Swapping residues in a nanobody against polyketide cyclase

Target, polyketide cyclase: MTKKEIAESFLKIASAGKVREAYEKYVHADFIHHNTYYKGDRETLLKGMEENTQQFPNKKYETLRMLEDGDLVTVHGKVTLGNKIFGVIHIFRFENEKIAEEWEASQEMLKDSPNENSIF

Starting nanobody, numbered sequentially rather than by an antibody scheme: QVQLQESGGGLVQAGGSLRLSCTTSGFTFSNSLISWFRQAPGEEREFVGEIFIGGGGTRYADSVKGRFTISRDNAKNTFYLQMNSLKTEDTAVYYCARKNIILIFGGHIAEYGPWGQGTQVTVSS

Folding the sequences together gives this model.
Amino acid sequence: MTKKEIAESFLKIASAGKVREAYEKYVHADFIHHNTYYKGDRETLLKGMEENTQQFPNKKYETLRMLEDGDLVTVHGKVTLGNKIFGVIHIFRFENEKIAEEWEASQEMLKDSPNENSIF
Amino acid sequence: QVQLQESGGGLVQAGGSLRLSCTTSGFTFSNSLISWFRQAPGEEREFVGEIFIGGGGTRYADSVKGRFTISRDNAKNTFYLQMNSLKTEDTAVYYCARKNIILIFGGHIAEYGPWGQGTQVTVSS
Repeated sequence: MTKKEIAESFLKIASAGKVREAYEKYVHADFIHHNTYYKGDRETLLKGMEENTQQFPNKKYETLRMLEDGDLVTVHGKVTLGNKIFGVIHIFRFENEKIAEEWEASQEMLKDSPNENSIF
Repeated sequence: QVQLQESGGGLVQAGGSLRLSCTTSGFTFSNSLISWFRQAPGEEREFVGEIFIGGGGTRYADSVKGRFTISRDNAKNTFYLQMNSLKTEDTAVYYCARKNIILIFGGHIAEYGPWGQGTQVTVSS
């Protein structure tokens, strides 16, 4: 599988609620992340994503754009969470065809935004 | 149901100390933070500090750094705000709140709630 294929598969499996399965398939044991509210280790974010799935079982993820540069893959996606919609960015760093590091950013789509192009 | 109750407020002389408590119930610690805020009359709520529940530590507003310390007692489901070297500017109603980190799958949002009812701290000169 290519790095883009792995990144997309990880996001699709995790968004379907199979978070631990996605981590077991695609994520390094020494994975680190940069979410400002969590300890930066693999298990802390994994458990947070499992709890989030229980809280929001109907969230949806759609892949829009993917970019690759060396061992980095950037994924641009759309998340629907109840009546809210977000544009989200993941950056994944790969080691040996596994996700070793992750960065994230997001912005909410506002109904009355002055931007006629939307956030997508 | 998540509930929070502040206690320990009162009247204290400048330079003195108080310890506030935030007792929680119905609260899981794995994906939530406890944040302390204060509100003086006629002002907006001001962030004081927070403790990260996932083992990440604490952070404080610049105005209280070095004087205030947040700690927890997991056995009692209680968080503490130790306030030392109090100043008259610290006079406010102090609130604790659950900060719920909602993962949006590639990002997050932070929502506060529930809030406690608040406890008055008055620092006299």

Every structure and binding effect here is a computer prediction, not a measurement.

1. With I53P in place, the binder is predicted to roughly match the starting design, our first incumbent. The swap puts a rigid proline into CDR2. Neither version settles into a reliable pose on the target, so there are no contacts to interpret, and I53 stays.

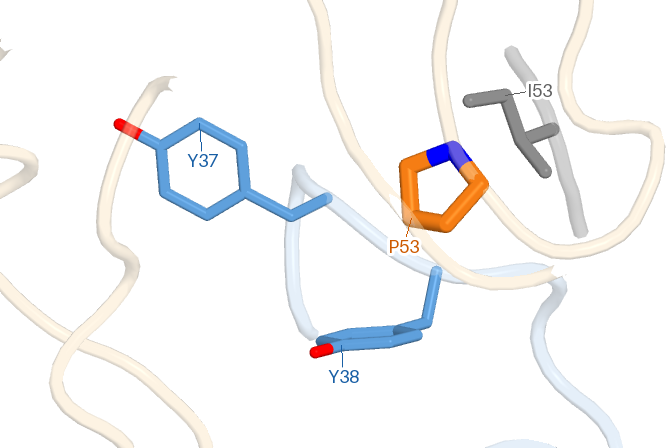
I53P, with the old side chain in gray, the new one in orange, and target residues Y37 and Y38 in blue. Dashes in these pictures mark polar contacts in a single prediction; the description keeps to bonds found in a majority of the models.

2. Next is A110P in CDR3, and predicted binding deteriorates relative to the incumbent. Proline restricts the backbone and removes its NH, which may not suit this loop, but with neither version placed confidently that is only a guess.

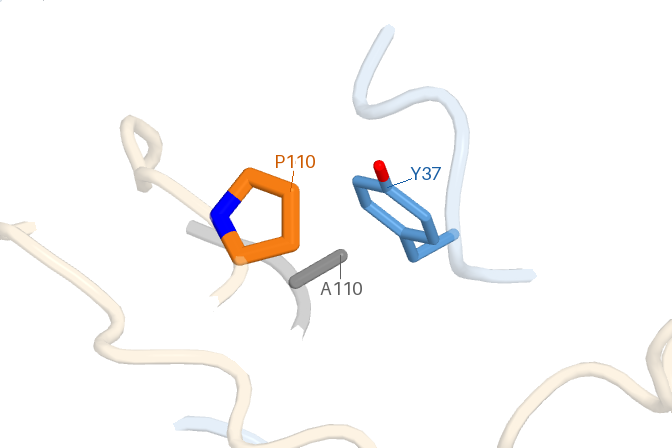
A110P, shown with target residue Y37.

3. Against the target, the G107K variant is computed to perform worse than the incumbent. A flexible CDR3 glycine becomes a long, positively charged residue. There is still no dependable pose to show whether size, charge or backbone shape is responsible.

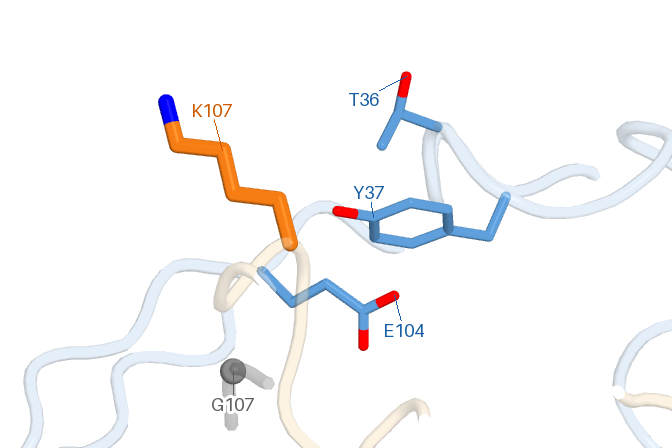
G107K with target T36, Y37 and E104, the old binder laid onto the new pose.

4. The likely effect of I104L/A110S is that binding gets stronger. A credible pose now appears: in CDR3, L104 rests against target V79, F86 and V88 and makes a backbone hydrogen bond to target H90, while S110 only grazes target Y37. Leucine plausibly suits that hydrophobic strand surface, though this variant alone cannot separate the swaps. Both go into the new incumbent.

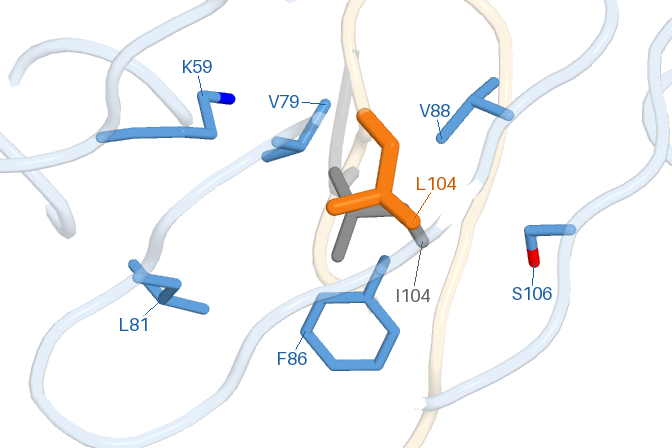
I104L among target K59, V79, L81, F86, V88 and S106.

5. The S110A variant's predicted affinity is higher than the incumbent's. Restored alanine packs against target Y37, which serine hardly reaches, suggesting that the ring prefers a small nonpolar neighbor. Binder I53 also gains contact with target Y38, while binder K99 loses a hydrogen bond to Y37. This new incumbent differs from the start only by I104L, so leucine is a gain in its own right.

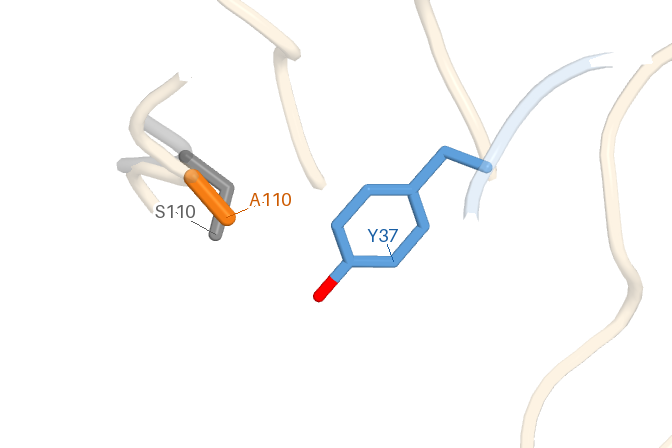
S110A beside target residue Y37.

6. L103N/L104I likely makes a far poorer binder than the incumbent. Binder L103 lies against target Y38, L45, G48, M49 and N52, and L104 covers the hydrophobic strand patch. With one made polar and the other branched closer to the backbone, the pose is no longer reliable. Either swap could be responsible, and both leucines stay.

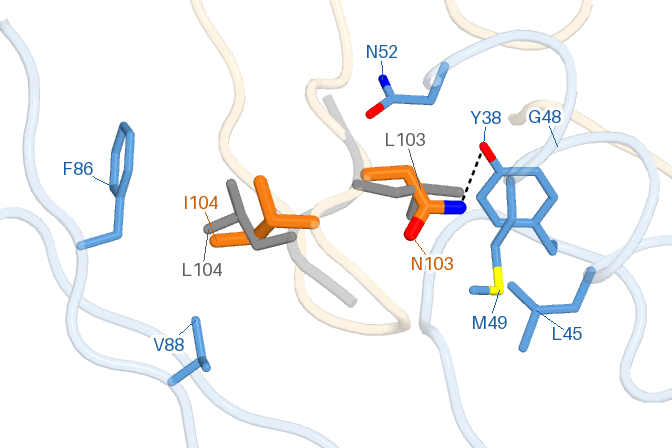
L103N/L104I with target Y38, L45, G48, M49, N52, F86 and V88.

7. With G106F in CDR3, the binder is predicted to outperform the incumbent. Glycine only skims the target, whereas phenylalanine reaches target F10, Y23, F31, L45, M49, H90, F92 and E102, with a backbone hydrogen bond to H90. The ring appears to fill a largely aromatic pocket. Binder H108 and I109 gain packing too, although N31 in CDR1 loses its contacts with target Y38 and G48. F106 is carried forward.

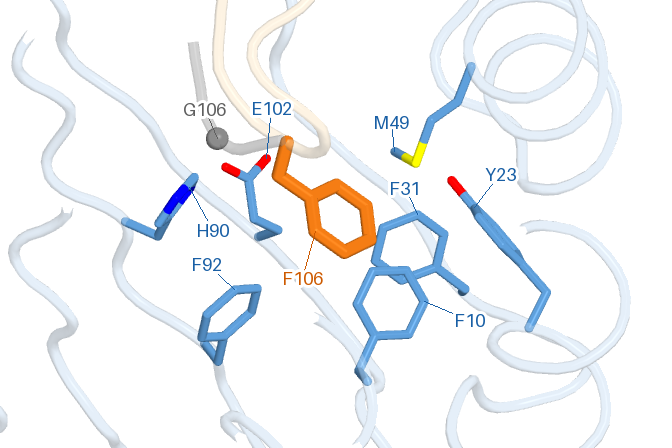
G106F among target F10, Y23, F31, M49, H90, F92 and E102.

8. For F106Y/I109Q, predicted binding deteriorates sharply, and no convincing pose remains. Tyrosine adds a hydroxyl to the ring in the mostly nonpolar pocket, and glutamine replaces a CDR3 isoleucine that lies against target F86, S106 and Q107. Burying polar groups without partners could be costly at either site, so the blame cannot be assigned.

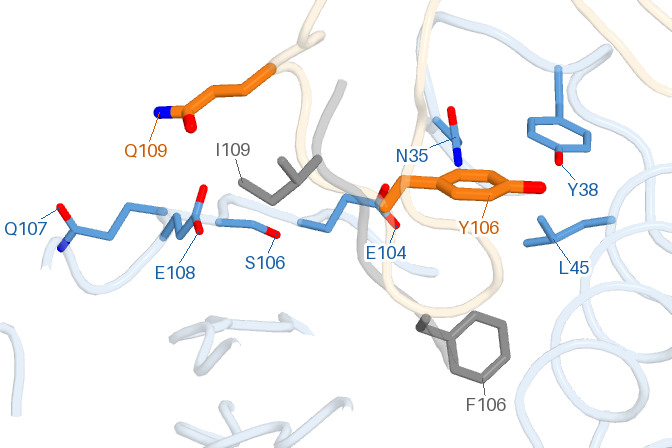
F106Y/I109Q laid onto the incumbent's pose, with target N35, Y38, L45, E104, S106, Q107 and E108.

9. The L103R/G107K variant performs far worse than the incumbent in the modelling and cannot be placed with confidence. Beforehand, binder L103 touches target Y38, G48, M49 and N52, and the G107 backbone hydrogen-bonds to target E104. Two long cationic side chains probably fit poorly here, even with that glutamate nearby.

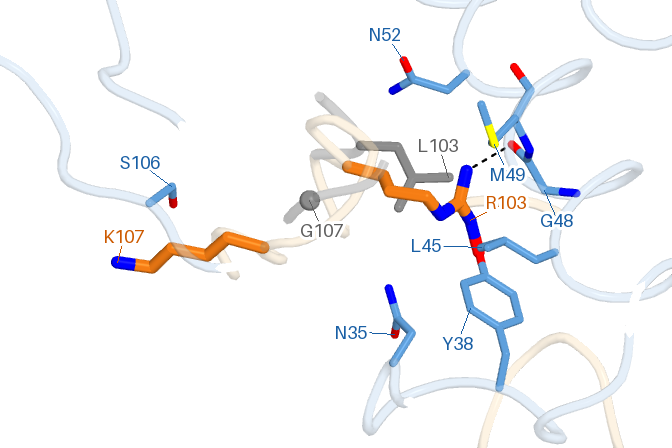
L103R/G107K with target N35, Y38, L45, G48, M49, N52 and S106.

10. The expected effect of G107Y is that binding gets much weaker. The defined pose disappears, along with glycine's backbone bond to target E104. Because this is a single swap, and lysine alone also hurts in variant 3, I infer that position 107 either lacks room for a large side chain or needs glycine's backbone freedom.

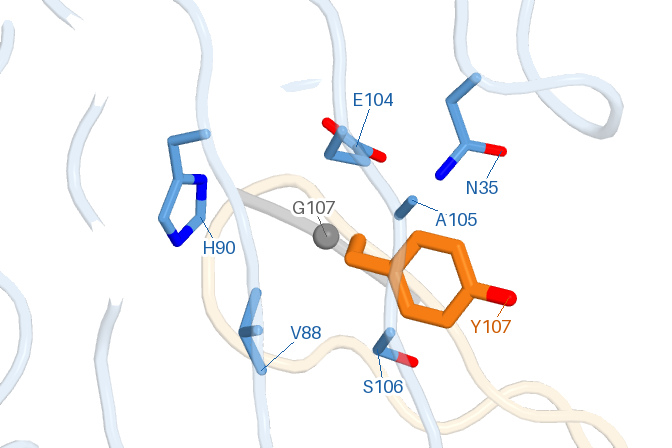
G107Y with target N35, V88, H90, E104, A105 and S106.

11. The F52L/H108F variant's modelled affinity is lower than the incumbent's. In CDR2, position 52 trades contact with target Y38 for Y37. In CDR3, H108 hydrogen-bonds to target E104 and, through its backbone, to target S106, whereas F108 merely leans on target T36 and Y37. Some contacts form elsewhere, but binder F106 loses its bond to target H90. The missing hydrogen bonds are a plausible cause, although F52L may contribute.

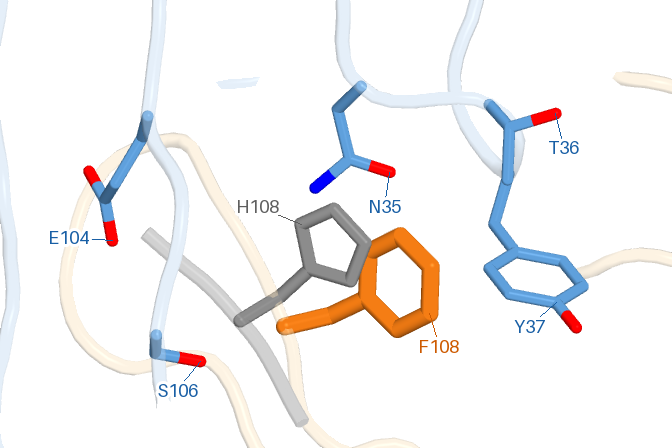
H108F with target N35, T36, Y37, E104 and S106.

12. F105V/G107I likely gives a much poorer binder than the incumbent, with no trustworthy pose. Valine shortens the CDR3 side chain that spans target A14, S15, K59 and Y61, while isoleucine adds bulk where glycine bonds to target E104. This fits the other losses at 107, but leaves the effect of valine itself unknown.

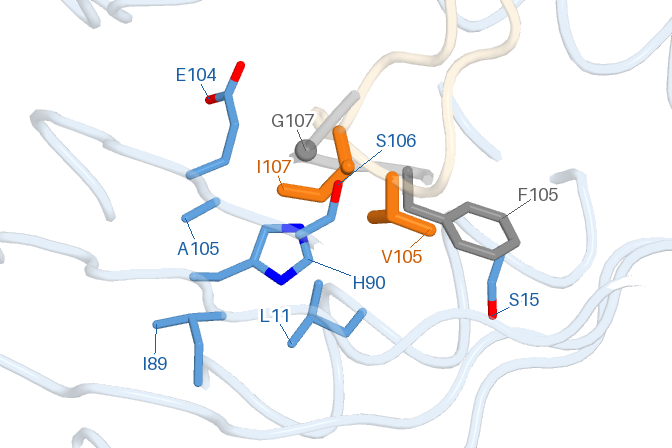
F105V/G107I with target L11, S15, I89, H90, E104, A105 and S106.

13. With I53P/G56S in place, the binder is predicted to outperform the incumbent. Neither CDR2 position holds a steady contact beforehand. Now P53 sits against target Y37 and Y38, and S56 touches target Y38 and K39 and hydrogen-bonds to the K39 backbone. Binder N31 regains its bond to Y38, while L103 loses contact with target M49. Proline often packs well on aromatic rings, but it is neutral in variant 1, on a different background, so the credit belongs to the pair. Both swaps are kept.

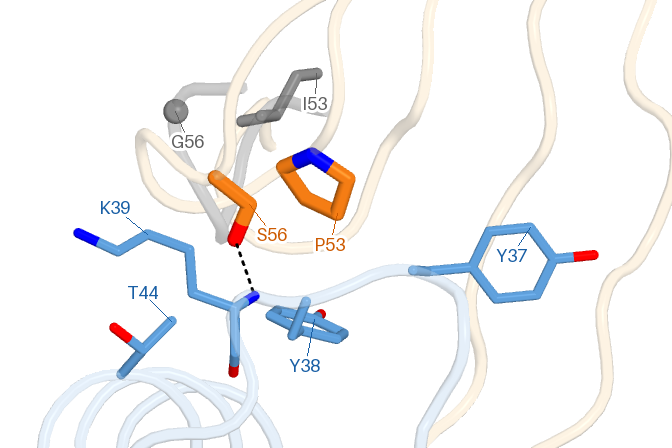
I53P/G56S with target Y37, Y38, K39 and T44, the old binder laid onto the new pose.

14. Next comes L104W/F106K, and computed binding deteriorates badly, leaving the pose uncertain. Tryptophan is much larger than the leucine resting on target V79 and F86, and lysine brings a charge to the position that fills the aromatic pocket. Crowding and charge burial are both reasonable suspects.

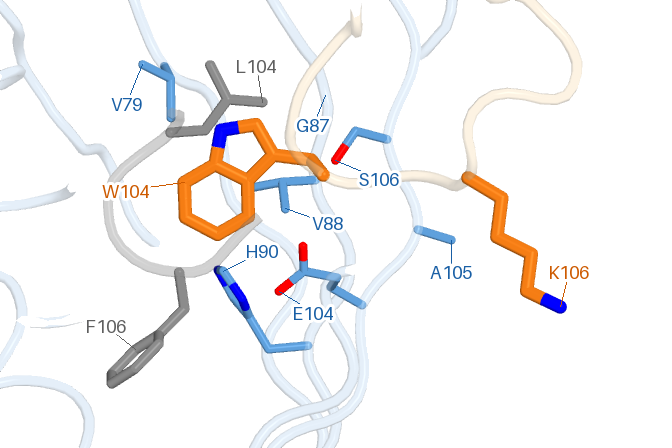
L104W/F106K laid onto the incumbent's pose, with target V79, G87, V88, H90, E104, A105 and S106.

15. Against the target, the F106Q variant is predicted to perform far worse than the incumbent. This isolates the pocket position, and changing it is enough to lose a reliable pose. A flexible, polar amide presumably cannot replace the phenyl ring among target F10, Y23, F31 and F92.

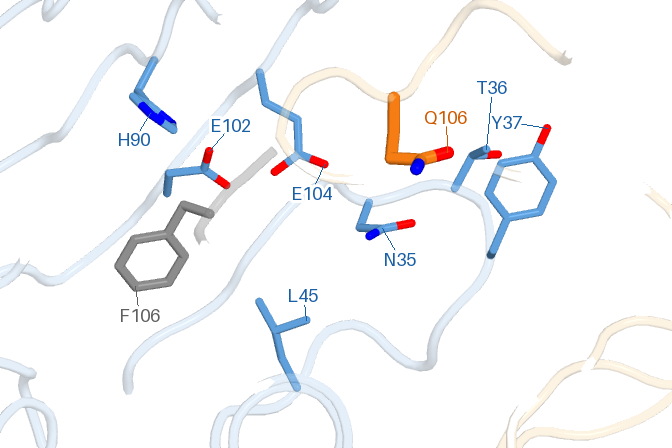
F106Q laid onto the incumbent's pose, with target N35, T36, Y37, L45, H90, E102 and E104.

16. The likely effect of I109S/E111M is that binding gets far weaker, with no clear placement on the target. Serine gives up the hydrophobic bulk that meets target F86, S106 and Q107. Methionine removes the salt bridge from binder E111, also in CDR3, to target K84. It removes a possible repulsion from target E108 as well, but any relief seems outweighed by one or both losses.

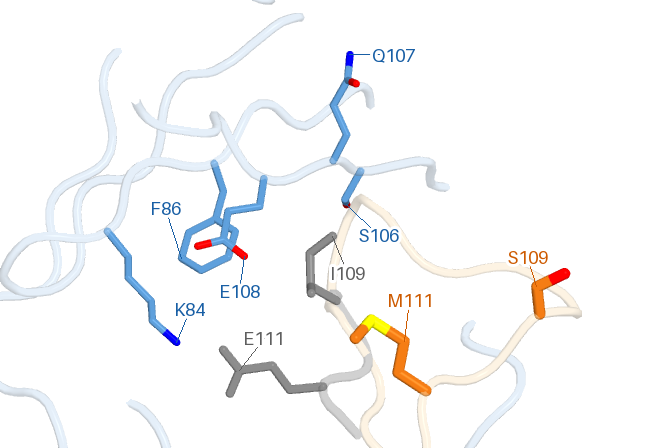
I109S/E111M laid onto the incumbent's pose, with target K84, F86, S106, Q107 and E108.

17. The L104I variant's predicted affinity is lower than the incumbent's, although a pose survives. Isoleucine keeps target V79, exchanges F86 for V88, and gains a backbone bond to target K59. Despite new packing elsewhere, binder I102 also loses F86, and S56 loses its Y38 contact and its bond to K39. Branching next to the backbone seems to shift the fit of the loops, in line with the earlier preference for leucine.

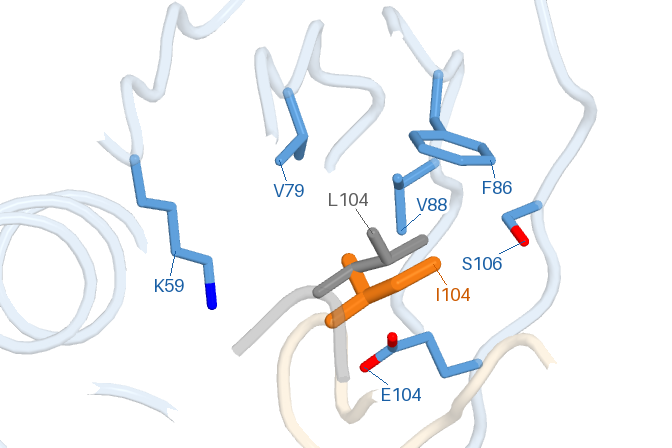
L104I with target K59, V79, F86, V88, E104 and S106.

18. F105G likely makes a far poorer binder than the incumbent. Phenylalanine lies across target A14, S15, K59 and Y61, whereas glycine only brushes target L11, S15, M49 and H90. Other contacts rearrange, and binder G107 loses its bond to target E104. The ring probably supplies packing of its own and helps hold the neighboring residues in position.

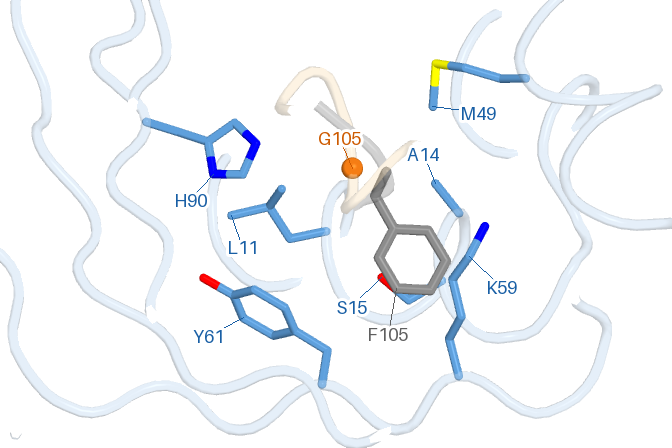
F105G with target L11, A14, S15, M49, K59, Y61 and H90.

The best design overall is variant 13, which carries I53P/G56S/I104L/G106F. It is predicted to bind far better than the start, with moderate confidence in its modelled interface.

Final sequence: QVQLQESGGGLVQAGGSLRLSCTTSGFTFSNSLISWFRQAPGEEREFVGEIFPGGSGTRYADSVKGRFTISRDNAKNTFYLQMNSLKTEDTAVYYCARKNIILLFFGHIAEYGPWGQGTQVTVSS

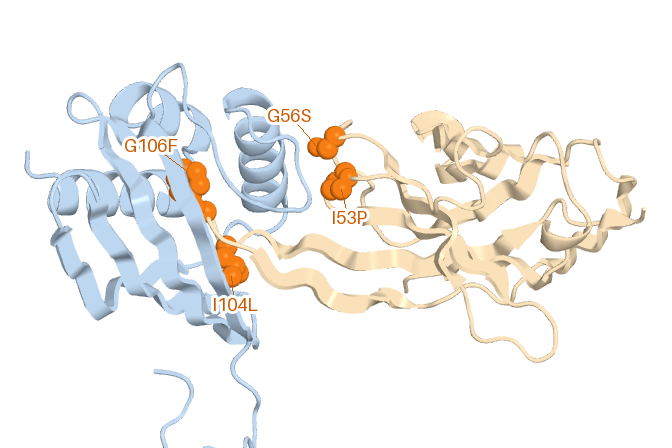
The final complex, with the target in pale blue, the binder in pale orange, and the side chains changed from the start as orange spheres.

For this target, the predictions favor an interface carried by CDR3, especially its hydrophobic run from I102 to F106. Phenylalanine at 106 fills the aromatic pocket, phenylalanine at 105 covers target A14, S15, K59 and Y61, and leucine suits 104 better than isoleucine against target V79 and F86. Single swaps support each of these choices, along with glycine at 107 and a small, nonpolar alanine at 110.

Around that core, the models favor keeping hydrophobic L103 and I109, a hydrogen-bonding H108 facing target E104, and an acidic E111 facing target K84, although the evidence for these comes only from paired swaps. CDR2 adds a second patch on the target's Y37 to K39 loop, where proline at 53 and serine at 56 together supply packing and a hydrogen bond.

The predictions argue against polar or charged residues at 106, bulky side chains at 107, stripping the side chain from 105, and proline at 110. Hydrophobicity alone is not enough: the favored binder puts large rings where the target appears to have room for them and leaves the adjacent glycine alone.